# Nanobody variants against a HicA family toxin

The target is an addiction module toxin of the HicA family: MPKLPNVKGKTLLKILEKEGYLLDHIQGSHHILRRQDGKKTTIPIHGSKDMPKGTLLGILTDLDISKDEFFLLLKKKK

The starting nanobody, numbered sequentially along its chain, is: EVQLVESGGGLVQPGGSLRLSCAASGFDFSEYAMSWVRQAPGKGLEWVATIGGRLSSTDYVDSVKGRFTISRDNAKKSLYLQMNSLRAEDTAVYYCAKGAVTRGRLEYRGQGTLVTVSS

Folding the sequences together gives this model.
Amino acid sequence: MPKLPNVKGKTLLKILEKEGYLLDHIQGSHHILRRQDGKKTTIPIHGSKDMPKGTLLGILTDLDISKDEFFLLLKKKK
Amino acid sequence: EVQLVESGGGLVQPGGSLRLSCAASGFDFSEYAMSWVRQAPGKGLEWVATIGGRLSSTDYVDSVKGRFTISRDNAKKSLYLQMNSLRAEDTAVYYCAKGAVTRGRLEYRGQGTLVTVSS
């Protein structure tokens, strides 16, 4: 199984916005994102710091995104 | 420049079906969520459906769940809305929009295509 990559919160935020998540509100350093169907997650933004792997896994689990799907989202095309 | 061109609207009887299309250009289509919104005569904009970019997950307003299906073809840079079991209240101009739609705000949309459901 491939290991989760190092990802910053800002990068994850951009990826999720492109997948249709909307900023619901911000609480401190936490950006709360949701879709209109009720799926939601919280993304901590700590400057240039990589997200802890457990936090990243929790977000992906909240959103039913597999590790393989996440690697596709990180892959840039064109 | 971003361009979105809707087509496929028309007059249909209740219970009928239509398939709307949207041709997109001027941006990296596969990277962005796309949405359908509609505006009934004399009413404001109503969000209908959104499909995610790379993963293409879907989200619908409750009133169309089970009747409408949003889809996309990234190779053709095209967005679709299959509308089945149409009702009079579905009568509206339908717009294709780039991105998820924040309440009443459309940064980029087409000119729209009219759907009339009439008995």

All structures and binding effects here are predicted by computation, and none has been measured in a lab.

## The CDR loops

The first mutant pairs R54Y with L55K in CDR2, and is predicted to be a poorer binder than the starting design. Originally, R54 hydrogen-bonds to the backbone of target K75, while L55 rests against target E19, I65, E69 and L73. The mutant cannot be placed reliably on the target. Lysine may suit that partly hydrophobic patch badly, but either swap could be responsible.

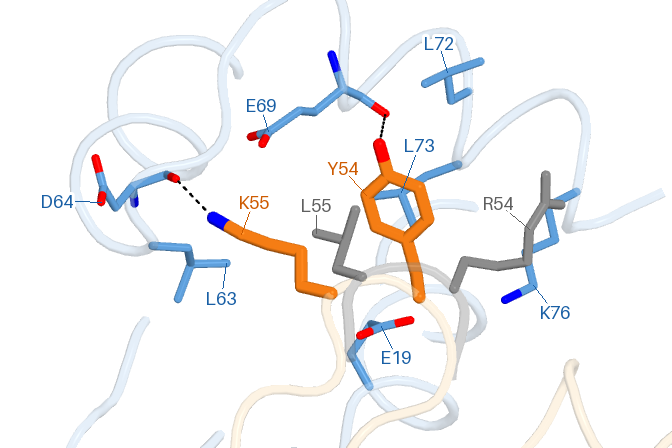
R54Y and L55K near target E19, E69 and L73, with old side chains in gray, new ones in orange and target residues in blue. Only one of the repeated predictions is pictured each time, with dashes for its possible hydrogen bonds; the discussion ignores those that don't recur across predictions.

There is reason to expect that V101L, in CDR3, makes binding weaker. The valine only grazes target L22 and Q36, and the leucine version has no dependable bound structure, so the contacts leave the loss unexplained.

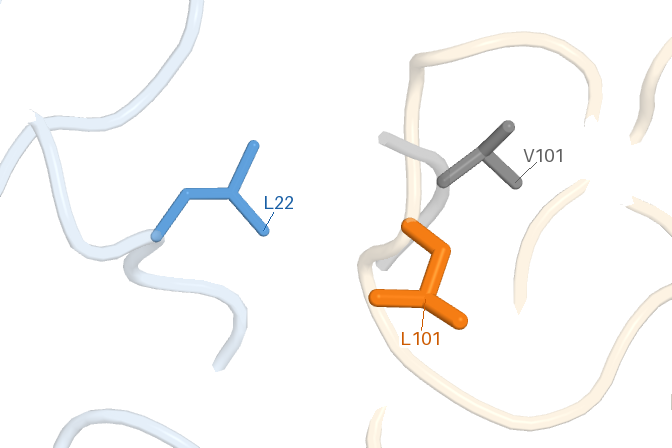
V101L overlaid on the earlier design's pose, beside target L22.

With E31Q in CDR1 and G52H in CDR2, predicted affinity is lower than at the start. Beforehand, E31 just brushes target K18 and G52 just brushes target E19; afterwards, the binding position is uncertain. A histidine ring may need more room than glycine leaves, though its effect is not isolated.

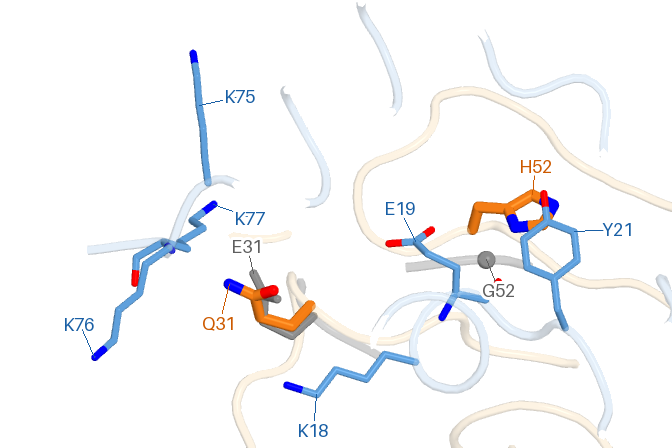
E31Q and G52H with target K18, E19, Y21 and K77.

## Around target R35, D37 and E19

In the D59F mutant, the modelled interaction is greatly strengthened. This CDR2 aspartate hydrogen-bonds to the backbone of target Q36 and D37, but also holds its negative charge close to that of D37. Phenylalanine gives up those bonds and lies against target R35. Elsewhere, binder T58 loses its bond to R35, while W47 meets target D37, G53 bonds to the backbone of target K18, and R54 to that of target L73. Replacing charge repulsion with a broad packing surface plausibly seats the whole loop better. This becomes the best design so far.

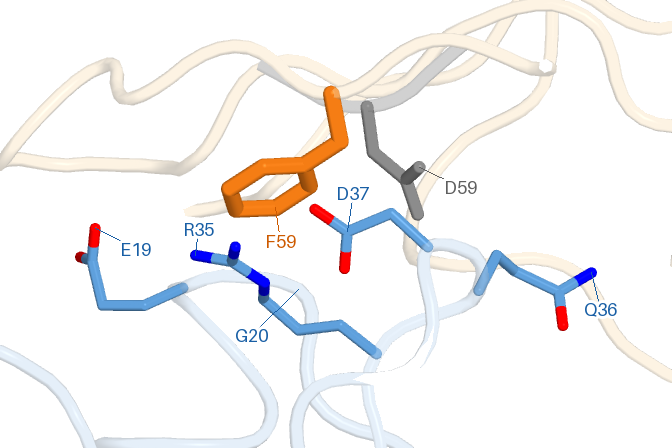
D59F with target G20, R35, Q36 and D37.

Applied to this new design, G53Y yields a much looser predicted binder. The CDR2 glycine uses its backbone to hydrogen-bond with target K18 and E19, and with tyrosine no convincing complex emerges. The large ring may obstruct that close approach.

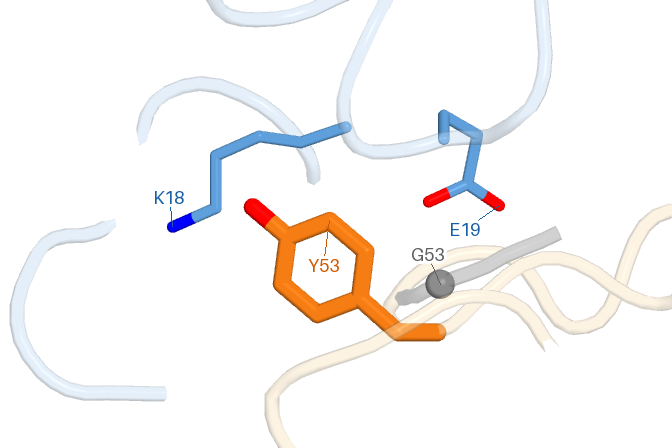
G53Y beside target K18 and E19.

Relative to the best design so far, G53D with the CDR3 swap T102D makes a roughly equivalent binder in the predictions. D53 keeps the backbone bonds, so glycine is not essential here. It adds a salt bridge to target K77 but sits near negatively charged target E19, effects that may cancel. Meanwhile, D102 leans on target L22. Neither swap is kept.

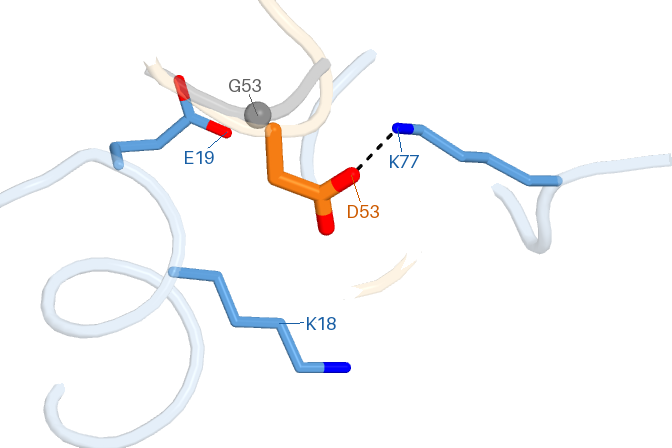
G53D among target K18, E19 and K77.

Combining A33S in CDR1 with F59D is expected to make binding much weaker. A33 normally shares a backbone hydrogen bond with target K18, and F59 covers target R35; the mutant has no trustworthy placement. Restoring the unfavorable aspartate could account for the loss, so this says little about serine.

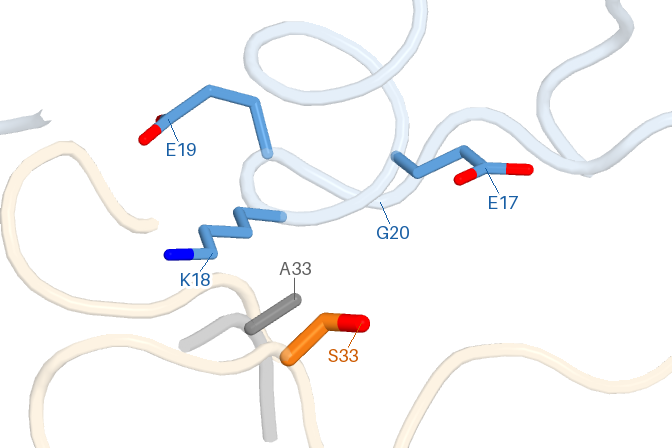
A33S beside the target stretch from E17 to G20.

## Target K18 and the C-terminal tail

For the mutant carrying Y32D and R54T, computed affinity is lower. In CDR1, Y32 lies against target K18, which the smaller aspartate hardly reaches. Threonine at 54 bonds to target E19 and touches L72, L73 and K76, but lacks arginine's hydrogen bonds to the backbone of target L72, L73 and K75. Either loss could matter, and a new salt bridge from binder E31 to target K18 does not make up the difference.

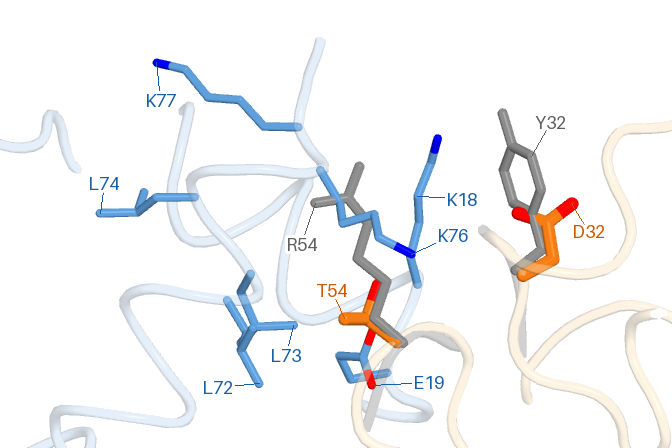
R54T and Y32D with target K18, E19, L72, L73 and K76.

With E31Q and R103E together, the predicted interaction is strengthened. Q31 now rests against target K77, although binder R54 loses its bond to target L73. Position 103, in CDR3, has no lasting contact with either side chain. Its charge reversal might suit this lysine-rich target from a distance, but the credit cannot be divided. Both swaps are carried forward.

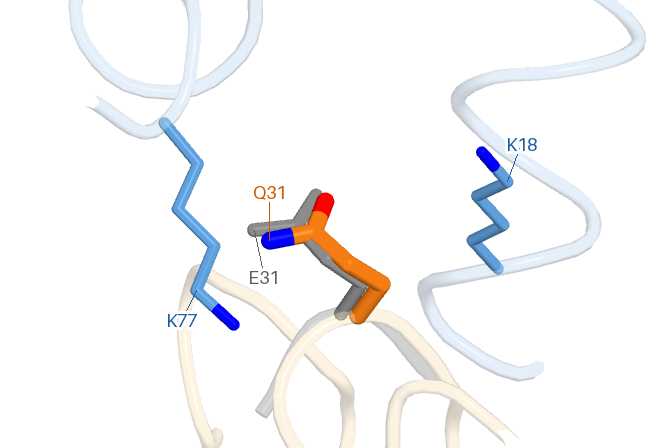
E31Q with target K18 and K77.

## The surface around target R35 and L22

Adding S57T in CDR2 yields a tighter modelled binder. Serine has no persistent contact in the best design so far, and threonine only skims target R35, so the contacts hardly explain the gain. The branched side chain might steady the loop. T57 is kept.

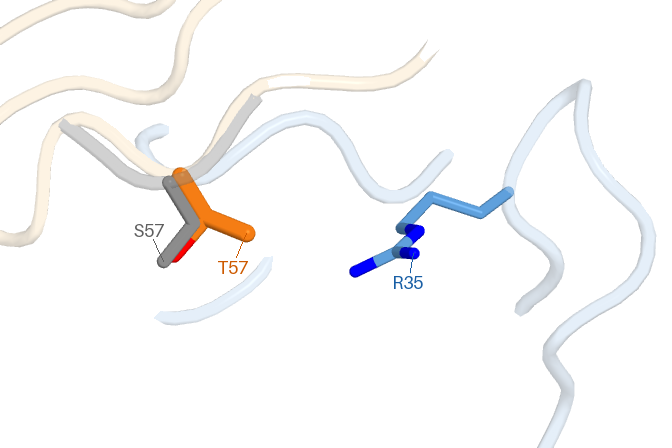
S57T beside target R35.

Against that updated design, F59M makes the nanobody a poorer predicted binder. Phenylalanine by now spans target G20, R35 and D37, whereas methionine retains R35 and D37 but misses G20. A flat, rigid ring seems to fill this spot better than a flexible chain.

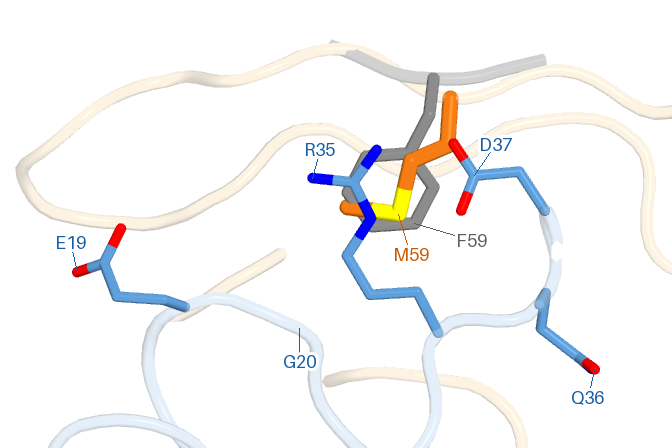
F59M with target G20, R35 and D37.

The CDR3 swap A100L is expected to make binding weaker. Alanine fits against target G20 and L22. Leucine touches these and target Y21 too, and binder L55 gains contact with target I65. More contact need not mean a better fit, and the larger side chain may crowd a site suited to a methyl group.

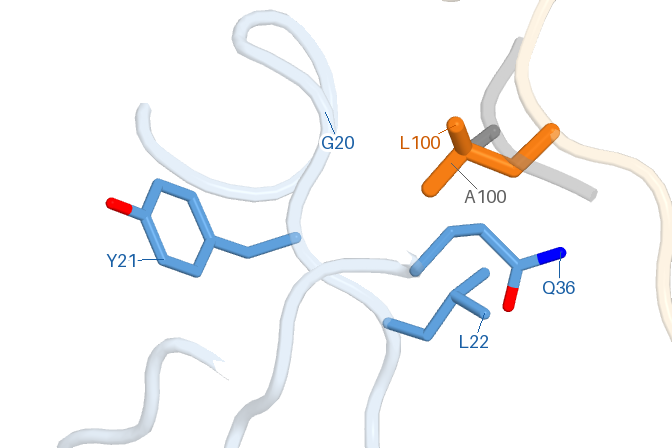
A100L against target G20, Y21 and L22.

## CDR2 and its neighboring loops

The R54N mutant's predicted affinity is far lower than that of the best design so far. Asparagine bonds to target E19 and touches K76, but drops the bonds to the backbone of target L72 and K75. Binder D28 and Q31 also lose hold of target K77. Arginine's long reach appears to help secure the target's tail where CDR1 can meet it.

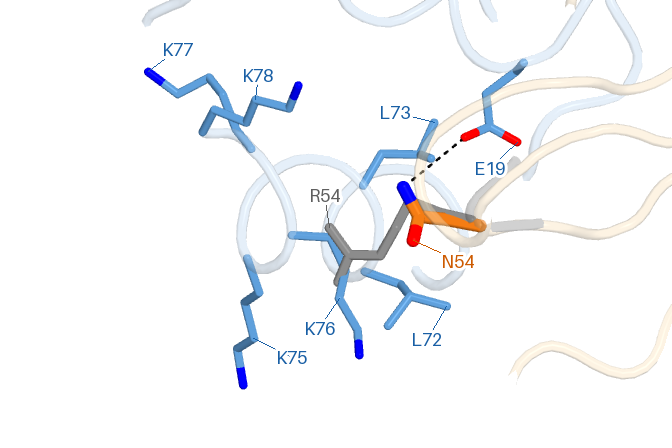
R54N with target E19, L72, L73, K75, K76 and K77.

In the mutant with G52K and T102L, the computed interaction is greatly weakened. L102 touches target L22 just as threonine does. K52 makes new contacts with target E19 and Y21, but brings a positive charge near target R35. The backbone bond from G53 to target K18 disappears, as does the salt bridge from D28 to target K77. Lysine's bulk and charge are the likelier cause, though the swaps are not tested separately.

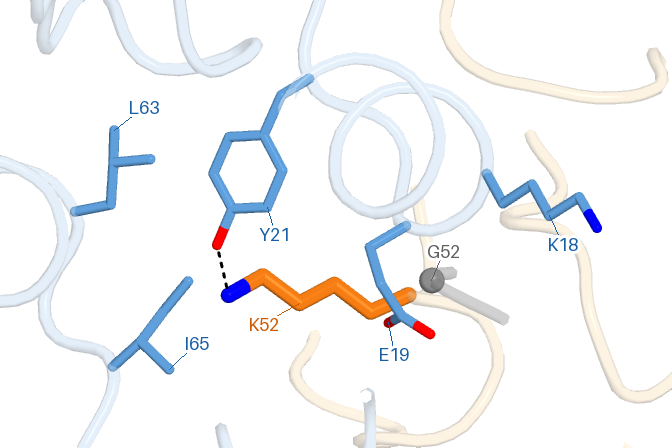
G52K among target K18, E19, Y21 and I65.

T50S yields a binder predicted to be about equal to the best design so far. This CDR2 threonine has only a glancing contact with target G20, and serine makes no consistent contact, so the methyl group seems to matter little. T50 stays.

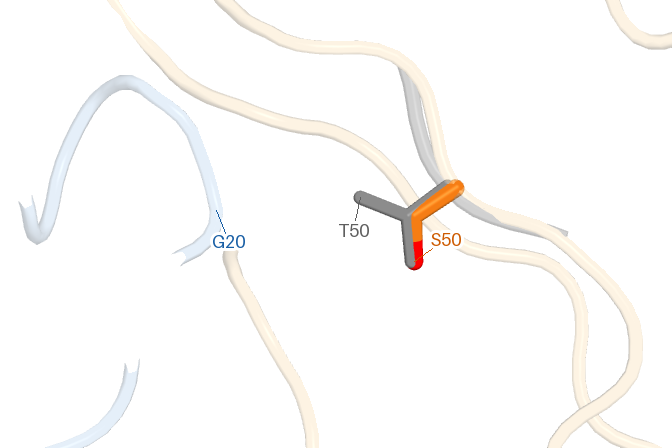
T50S near target G20.

Together, T57D and F59M make a poorer binder in the model. D57 turns a faint contact with target R35 into a salt bridge, but M59 again misses target G20. Binder D28 and Q31 let go of target K77, with Q31 bonding to target K18 instead. F59M is already unfavorable alone, and the new charge pair does not rescue it.

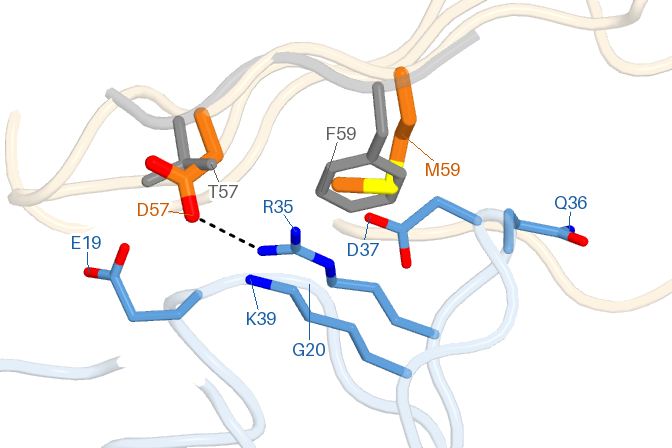
F59M and T57D with target G20, R35, D37 and K39.

There is reason to expect that L55D makes binding far weaker. Leucine nestles against target E19, E69 and L73, while the aspartate mutant finds no reliable way to dock. The swap probably both removes hydrophobic packing and pushes a negative charge toward the target's glutamates.

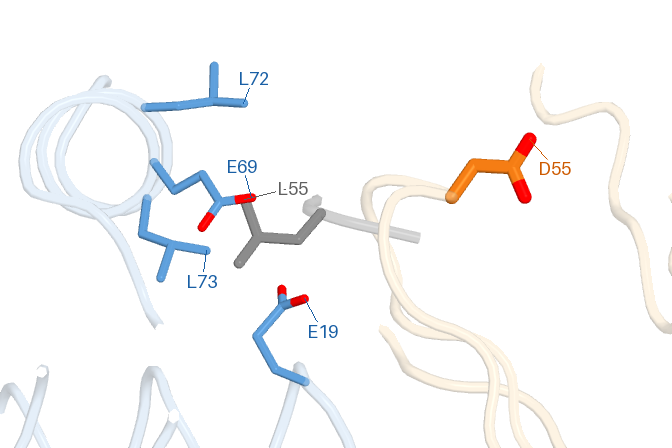
L55D overlaid on the earlier design's pose, with target E19, E69, L72 and L73.

With Q31E and T102V, predicted affinity is higher. The restored glutamate keeps glutamine's contact with target K77 and adds a salt bridge to it, while V102 touches target L22 more lightly than threonine does. Binder R54 regains its bond to the backbone of target L73, and D28 stops packing against target K77 but keeps its salt bridge. The added charge pair is a plausible explanation, although valine may contribute. Both swaps are kept.

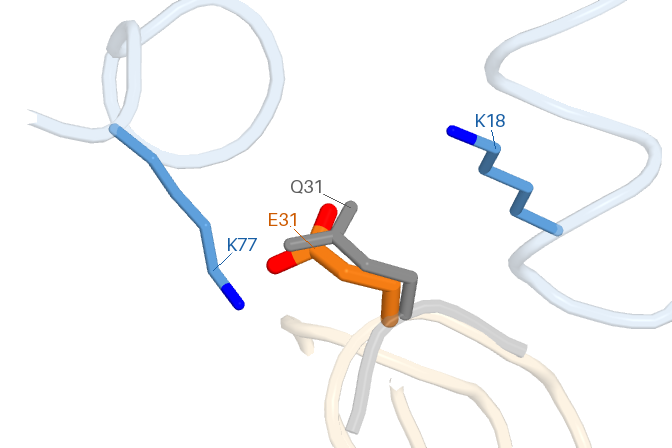
Q31E with target K18 and K77.

## The whole interface

The best design overall is: EVQLVESGGGLVQPGGSLRLSCAASGFDFSEYAMSWVRQAPGKGLEWVATIGGRLSTTFYVDSVKGRFTISRDNAKKSLYLQMNSLRAEDTAVYYCAKGAVVEGRLEYRGQGTLVTVSS

It differs from the start by S57T, D59F, T102V and R103E, with position 31 back at glutamate. It is predicted to bind far better than the starting nanobody, and its interface is modelled with confidence.

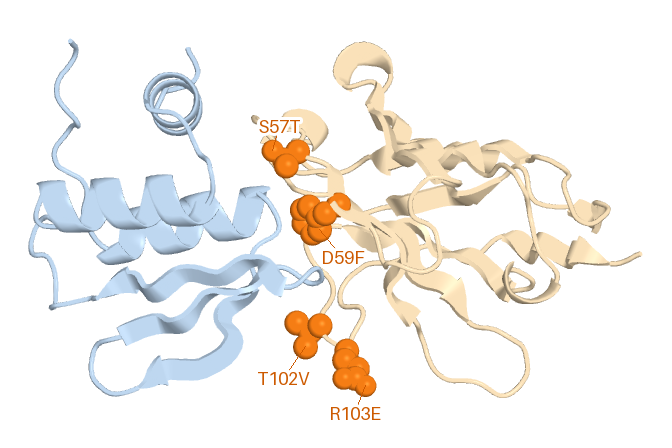
The final complex, with the target in pale blue, the binder in pale orange and side chains that differ from the start as orange spheres.

The predictions favor a binder anchored by CDR2. Position 59 does best with phenylalanine across target G20, R35 and D37. Position 54 favors a long arginine that reaches the backbone of target L72, L73 and K75, and position 55 a hydrophobic leucine against target I65 and L73. Around these, the backbones of binder residues 33 and 53 to 55 bond to target K18 or E19, Y32 rests on target K18, and the acidic D28 and E31 pair with target K77. Threonine is preferred to serine at 57.

The predictions argue against aspartate at binder positions 55 and 59, where the target has acidic residues of its own, and against shortening R54. They also favor keeping positions 53 and 100 small, and probably 52 as well, even where a bulkier side chain would touch more of the target.